Scientist: The target is a DUF1844 domain-containing protein from an Acidobacteriota bacterium, and the binder is a nanobody. Residues are numbered sequentially along each chain.
Target sequence: MADQPQITFTLFVLSLAASAEIHLGSLPPPGSDKPQPPNLKAASHLIEVLAMLKDKTSGNLDEDEERRVDSVLYDLRLRFVEASGGEKRVVEP
Starting nanobody: EVQLVESGGGLVQAGGSLRLSCVASGIDYDLFYVAWYRQPPGNERDWVATILVLSLYYADSVKGRFTVSRDNAKNTLYLQMNSLEPEDTATYYCWDQRRNIWGQGTLVTVSS

A model of the two together, with the target as the first chain:
């Protein structure tokens, strides 16, 4: 039995990615079954953190770690563009 | 193909404790975004607790009394329930929020 939790680079990346997805309106936040309206400032900050981590770890990631952070960044940037420019919200009376 | 199975429910006196388990079946199942919900008799499902990868979240009504945890080696999500009250009587469900898969539920009855 492992007595210490394994905190890995991949788990940290997935944690930041999940937070960004919630801010982009792609996943419901804890306690809710409905996504919230996008918070693009918070999502942008998390994407920037992930990009900084990729830069700072350059040359130190194994193949699976590098593929994961690249995939996460690609998907988050695509979702960010969709959230920022894809649709305007209709204001209800 | 993938299933969640809860266990550990039962009858307990007020002030007592129970530990619920939710076992995920399937190949190399990871419980990264998972939650406990409960459905009191005659009522809608209420949120209890969530694990979001590395972060833990609790409903106000259970803070300080309930603890959620995960053992990835066993593909198991746990809910430790202390200081149980009659209002905690419900069927408890685990939910894999990313895959949208619910368990069958386990009944907890808290007697006064």
């Amino acid at each position: 039995m492992a007595d210490q939790p394994q905190i890995t680079f991949t788990l940290f990346v997935l944690s930041l990615a999940a937070s960004a997805e919630i801010h982009l309106g792609s996943l419901p936040p804890p306690g809710s079954d409905k996504p919230q309206p996008p918070n693009l400032k918070a999502a942008s900050h998390l994407i920037e953190v992930l990009a900084m981590l990729k830069d700072k770890t350059s040359g130190n990631l194994d193949e699976d770690e590098e593929r994961r952070v690249d995939s996460v960044l690609y998907d988050l940037r695509l979702r960010f563009v969709e959230a920022s420019g894809g649709e305007k919200r209709v204001v209800e009376p | 193909e993938v299933q969640l199975v809860e266990s550990g429910g039962g009858l307990v006196q007020a002030g007592g404790s129970l530990r619920l388990s939710c076992v995920a079946s399937g190949i190399d199942y990871d419980l990264f975004y998972v939650a406990w919900y409960r459905q009191p008799p005659g009522n809608e499902r209420d949120w209890v607790a969530t694990i979001l990868v590395l972060s833990l979240y609790y409903a106000d009504s259970v803070k300080g009394r309930f603890t959620v945890s995960r053992d990835n080696a066993k593909n198991t999500l746990y809910l430790q329930m202390n200081s149980l009250e009659p209002e905690d009587t419900a069927t408890y469900y685990c939910w894999d929020q990313r895959r949208n898969i619910w368990g069958q539920g386990t009944l907890v009855t808290v007697s006064s």
How does the starting design sit?

Colleague: Its second loop, CDR2, lies against a target helix: Leu52, Val53 and Leu54 share a greasy strip made of the target's Leu11, Leu14, Ser15, Ala18 and Ile22. Phe32 in CDR1 joins them at Leu11 and Leu14. Thr50 and Tyr57 reach the target's proline-rich loop at Pro30, and framework Trp47 meets Gly31 beside it. Tyr33 and Gln97 each hydrogen-bond to the backbone of Pro28, Trp95 covers Asp33, and Arg98 in CDR3 forms a salt bridge with Glu21. Every structure and every verdict on binding here is computed; none comes from an experiment.

Scientist: The first round is Thr50Tyr, in CDR2. The small threonine rests on the target's Pro30. Is binding lost with this mutation?

Colleague: Yes, the prediction is a large loss, so the working design stays as it was. The model no longer places residue 50 with any confidence, so there are no new contacts to read. Tyrosine is much bulkier than threonine, and crowding beside the proline loop is a plausible cause.

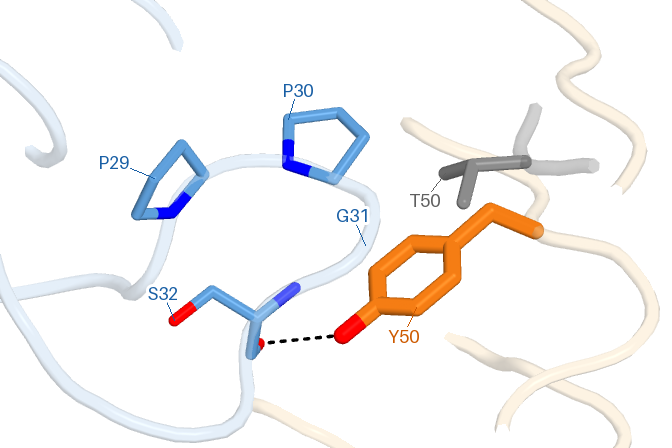
Close-up of Thr50Tyr near the target's Pro29, Pro30, Gly31 and Ser32, with the old side chain gray, the new one orange and target residues blue. Here and below, any dashes link polar atoms that lie close in one sampled model; a bond that most other predictions lack is treated as absent in the text.

Scientist: Thr50Phe puts a different ring at the same position, again in place of the threonine on Pro30. Tell me if it compromises binding.

Colleague: Yes, binding is predicted to be weaker, and threonine stays. Phe50 still touches the target's Pro30, and the binder's Gln97 picks up Leu27, but Tyr33 loses its hydrogen bond to Pro28. As with tyrosine, the ring's size may be the problem.

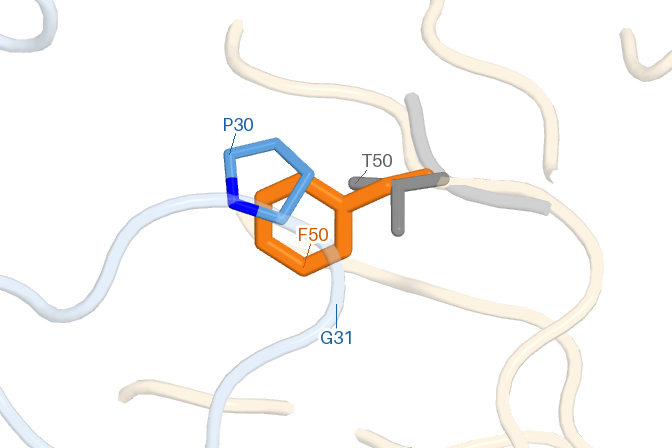
Close-up of Thr50Phe, with the target's Pro30 and Gly31.

Scientist: Next is Phe32Val in CDR1. The phenylalanine lies on the target's Leu11 and Leu14. Would the change leave the nanobody binding any differently from the working design?

Colleague: Essentially no differently, by the prediction, and the working design keeps Phe32. The shorter valine makes no lasting contact with the target. That suggests the ring's packing on the two leucines adds little that its neighbors don't already supply.

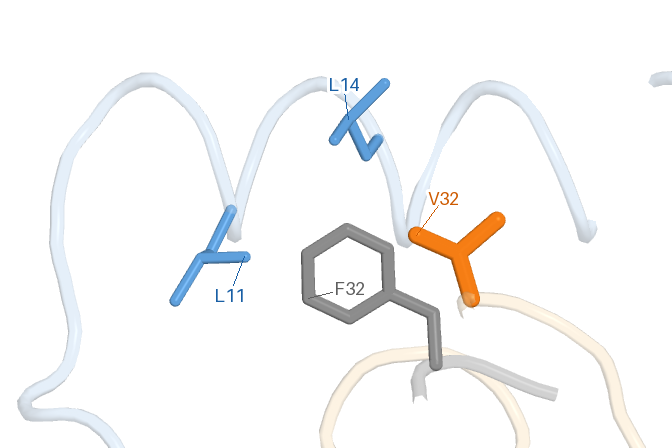
Close-up of Phe32Val, with the target's Leu11 and Leu14.

Scientist: Leu31Gly is next door in CDR1. Leu31 has no stable contact with the target. Is binding lost when its side chain is removed?

Colleague: No, a gain is predicted, and the working design now carries Gly31. Glycine doesn't touch the target either, so the contacts leave the improvement unexplained.

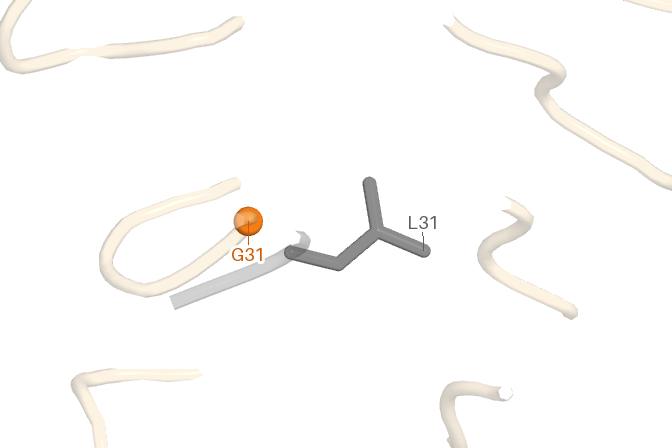
Close-up of Leu31Gly, where no target residue is close enough to be drawn.

Scientist: Now Leu54Phe in CDR2. Leu54 sits among the target's Ile7, Leu11 and Ser15. Tell me if the larger ring compromises binding.

Colleague: Yes, the modelled binding is weaker, so leucine stays. Phe54 keeps Ile7 and Leu11 but gives up Ser15. Nearby, the binder's Leu52 loses Ala18, while Tyr33 gains Pro30. The bulkier ring may fit less well here, at a cost the new proline contact doesn't cover.

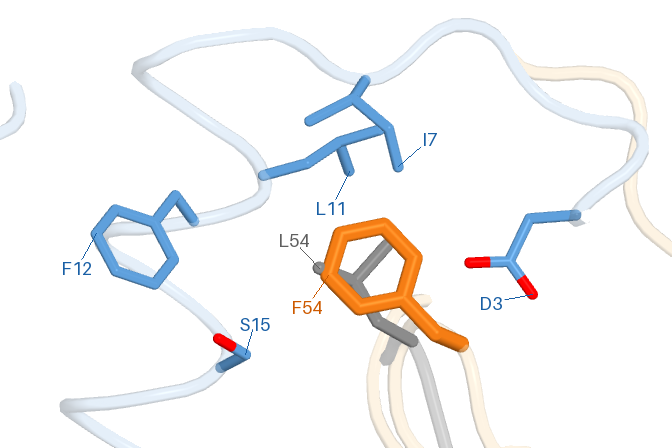
Close-up of Leu54Phe, with the target's Asp3, Ile7, Leu11, Phe12 and Ser15.

Scientist: Back to CDR1 for Phe32Leu, which again replaces the ring on the target's Leu11 and Leu14. Would this one bind any differently from the working design?

Colleague: No real difference is expected, and Phe32 is kept. Leucine, like valine, finds no stable partner on the target. Two smaller greasy residues now give the same answer, so the prediction seems to lean little on this side chain.

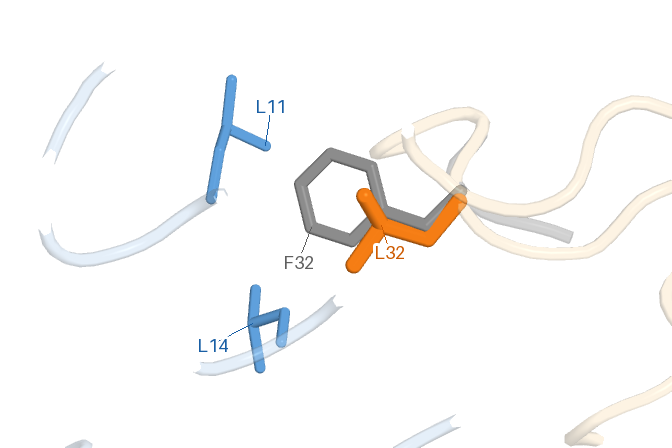
Close-up of Phe32Leu, with the target's Leu11 and Leu14.

Scientist: Gln97Arg moves us to CDR3. In the working design Gln97 only grazes the target's Leu27, Pro28, Pro29 and Ser32. Is binding lost with arginine?

Colleague: Yes, and by a wide margin in the prediction; glutamine stays. Arg97 does hydrogen-bond to the backbone of the target's Pro28 and Pro29, while the binder's Arg70 loses its contact with Pro5. A long, charged side chain may be poorly suited to a surface this rich in proline, even with those bonds.

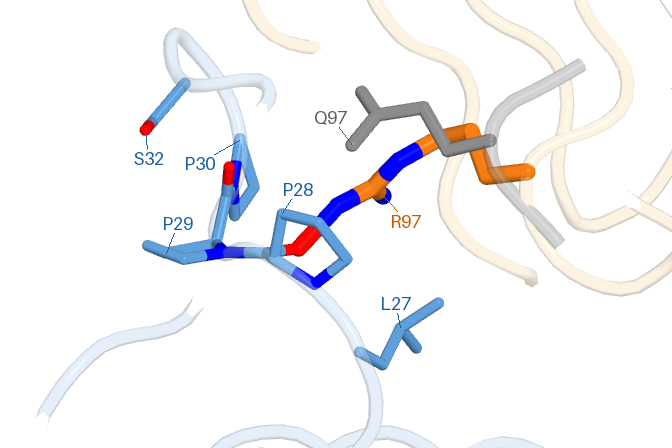
Close-up of Gln97Arg, with the target's Leu27, Pro28, Pro29, Pro30 and Ser32.

Scientist: Gln97Val takes the same lightly touching glutamine and makes it small and greasy. Tell me if that compromises binding.

Colleague: It doesn't; stronger binding is predicted, and Val97 joins Gly31 in the working design. Valine settles against the target's Pro28. A nonpolar side chain probably suits the proline better than a polar or charged one.

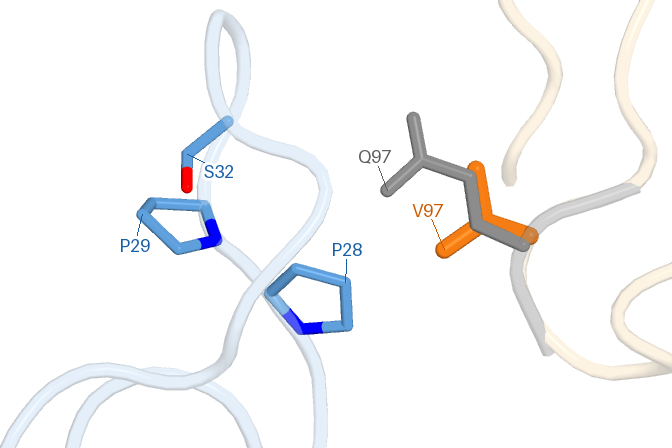
Close-up of Gln97Val, with the target's Pro28, Pro29 and Ser32.

Scientist: Its neighbor is next, with Arg98Phe. Arg98 holds the salt bridge to the target's Glu21 and also lies along Leu27. Would phenylalanine bind any differently?

Colleague: Yes, far more weakly, according to the model, so arginine remains. Phe98 still covers Leu27 but cannot pair with the negative charge of Glu21. Losing that charge pairing is the likely reason.

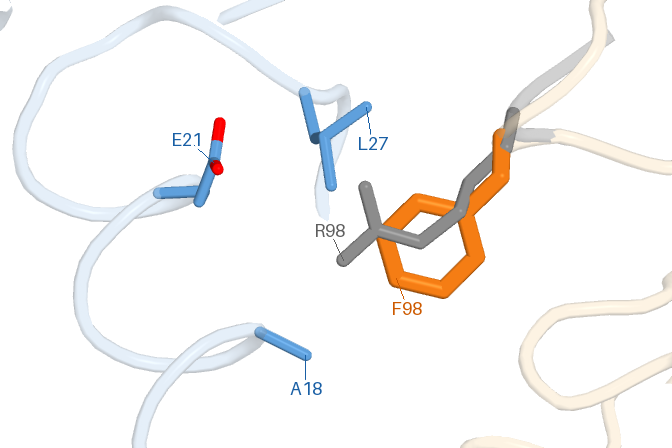
Close-up of Arg98Phe, with the target's Ala18, Glu21 and Leu27.

Scientist: Gly31Tyr revisits CDR1, where the glycine touches nothing on the target. Is binding lost with a large side chain there?

Colleague: No, it is predicted to hold steady, and the working design keeps Gly31. Tyr31 does reach the target's Leu14, yet the extra contact brings no computed benefit. That helix may already be well enough covered.

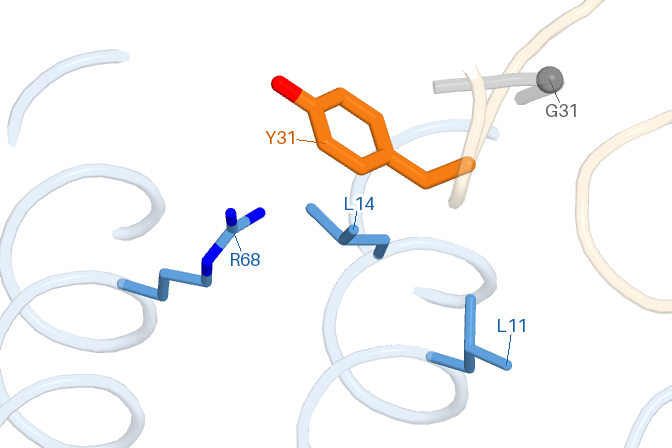
Close-up of Gly31Tyr, with the old binder laid onto the new pose and the target's Leu11, Leu14 and Arg68 drawn.

Scientist: Val53Ile adds a little bulk in CDR2, where Val53 meets the target's Leu11, Leu14 and Ser15. Tell me if it compromises binding.

Colleague: No, binding is expected to be intact, though no better, and valine stays. Ile53 keeps Leu14 and Ser15 but drops Leu11, and the binder's Tyr33 and Leu52 both let go of Ile22. One greasy residue has replaced another of similar size, so a small effect is unsurprising.

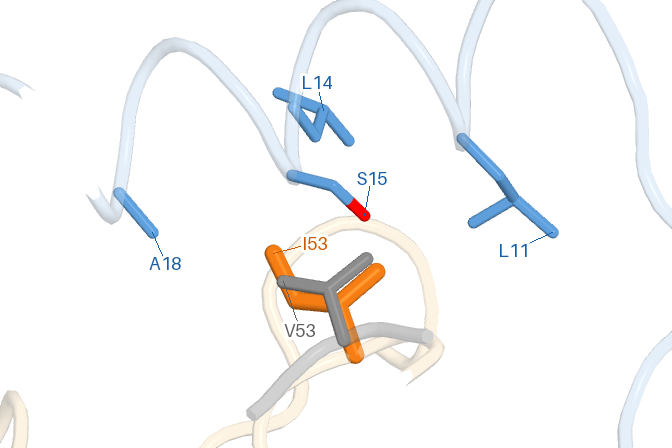
Close-up of Val53Ile, with the target's Leu11, Leu14, Ser15 and Ala18.

Scientist: Leu54Tyr tries another ring at position 54. Leu54 now touches the target's Ile7, Leu11, Phe12 and Ser15. Would the binder bind any differently?

Colleague: Essentially no differently, as modelled, so Leu54 is retained. Tyr54 loses Phe12 but holds Ile7, Leu11 and Ser15. Elsewhere in the binder, Tyr33 and Leu52 lose Ile22, and Trp47 loses Pro30. Phenylalanine gave up Ser15 and fared worse, so keeping that contact may matter more than avoiding a ring.

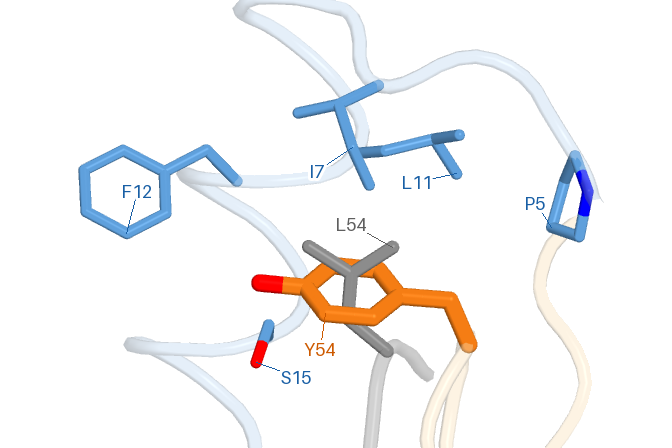
Close-up of Leu54Tyr, with the target's Pro5, Ile7, Leu11, Phe12 and Ser15.

Scientist: Tyr33Phe removes one hydroxyl in CDR1. Tyr33 packs on the target's Ile22 and Leu27 and hydrogen-bonds to the backbone of Pro28. Is binding lost without that bond?

Colleague: No, the prediction has it preserved, and the working design keeps Tyr33. Phe33 still packs on Ile22 and Leu27, although the binder's Arg98 loses its contact with Leu27. The ring's greasy packing probably counts for more than the hydrogen bond.

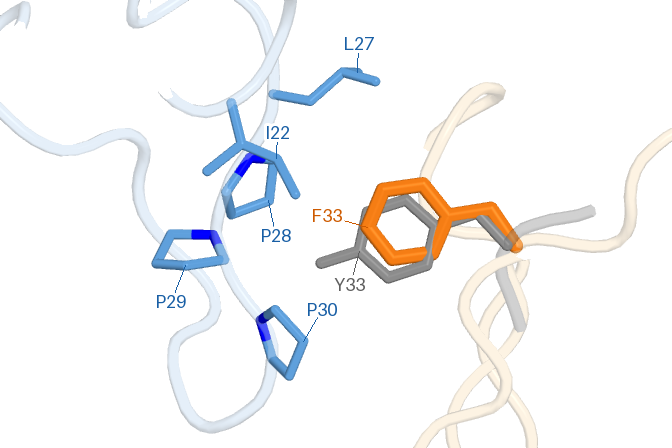
Close-up of Tyr33Phe, with the target's Ile22, Leu27, Pro28, Pro29 and Pro30.

Scientist: Val53Tyr is a bigger step at position 53, where valine touches the target's Leu11, Leu14 and Ser15. Tell me if it compromises binding.

Colleague: It doesn't; it is predicted to strengthen it, and Tyr53 enters the working design alongside Gly31 and Val97. The new ring covers Leu14, Ser15 and Ala18, giving up Leu11. Its broader surface, which isoleucine lacks, is a reasonable explanation.

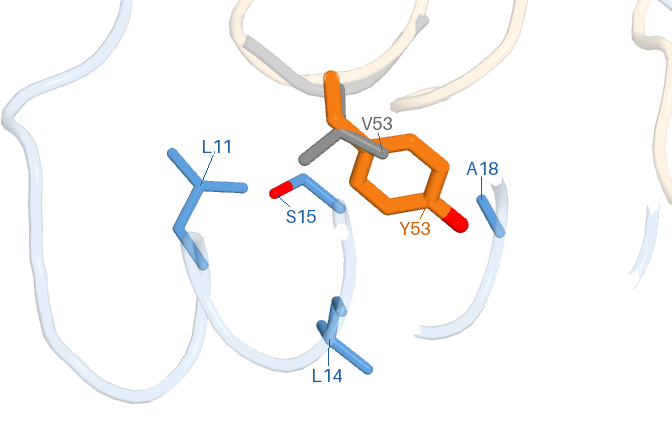
Close-up of Val53Tyr, with the target's Leu11, Leu14, Ser15 and Ala18.

Scientist: Leu52Val trims a CDR2 side chain that packs on the target's Ile22 and Pro30. Would the shorter residue bind any differently?

Colleague: Yes, more weakly, the prediction says, so leucine stays. Val52 only skims Ala18 and Pro30 and no longer reaches Ile22. It is still greasy, but probably too short to fill the space.

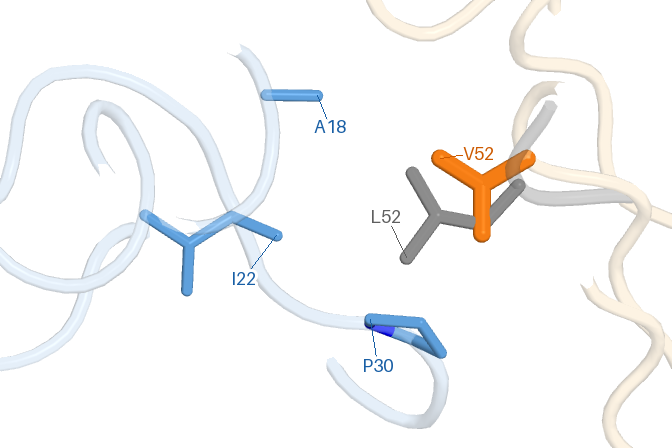
Close-up of Leu52Val, with the target's Ala18, Ile22 and Pro30.

Scientist: Tyr53Asp swaps the new ring, which covers the target's Leu14, Ser15 and Ala18, for a small acid. Is binding lost?

Colleague: Yes, a severe loss is predicted, and Tyr53 stays. Asp53 just brushes Leu11 and Ser15. Around it, the binder's Trp47 loses Pro30, Leu52 loses Ile22 and Leu54 loses Leu11, while Tyr33 gains Pro30. A negative charge is a poor match for this greasy strip.

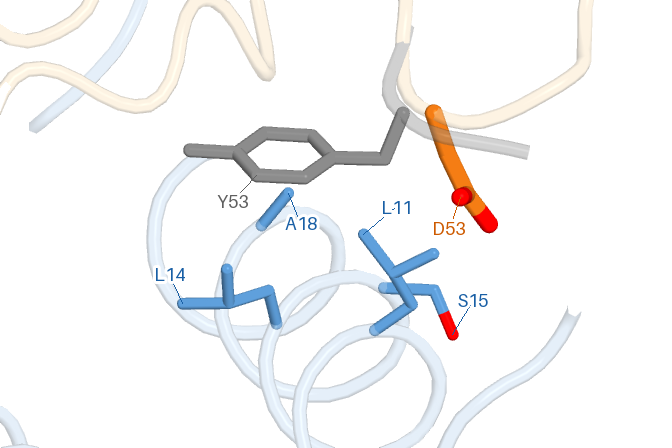
Close-up of Tyr53Asp, with the target's Leu11, Leu14, Ser15 and Ala18.

Scientist: Where does that leave the best design?

Colleague: It carries Leu31Gly/Val53Tyr/Gln97Val, and its predicted binding is far stronger than the starting design's, with a confidently modelled interface.
Final nanobody: EVQLVESGGGLVQAGGSLRLSCVASGIDYDGFYVAWYRQPPGNERDWVATILYLSLYYADSVKGRFTVSRDNAKNTLYLQMNSLEPEDTATYYCWDVRRNIWGQGTLVTVSS

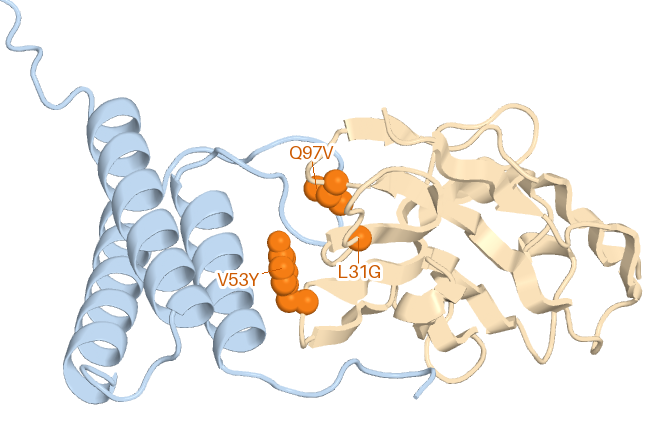
The whole final complex, with the target pale blue, the binder pale orange and the side chains that differ from the start shown as orange spheres.

Scientist: So what does this target want from a binder?

Colleague: The predictions favor a greasy CDR2 against the helix. Position 53 does best with a broad aromatic, tolerates valine or isoleucine, and should not be acidic. Position 52 wants the full length of leucine. Position 54 accepts leucine or tyrosine, but phenylalanine looks weaker. Beside the proline loop, keep residue 50 small, since both rings tried there do worse. In CDR3, keep Arg98 to pair with the target's Glu21, and give position 97 a small nonpolar side chain, not arginine.

Scientist: And CDR1?

Colleague: It is more forgiving. Position 33 needs its ring more clearly than its hydroxyl, though only phenylalanine has been tried. Position 32 can shrink without a predicted cost. At 31, glycine and tyrosine come out about level and glycine beats leucine, for reasons the contacts don't show. Overall, avoid placing charge against the greasy helix or the prolines, and don't assume an added contact or hydrogen bond will help: Arg97 gains two such bonds and is still predicted to bind far more weakly.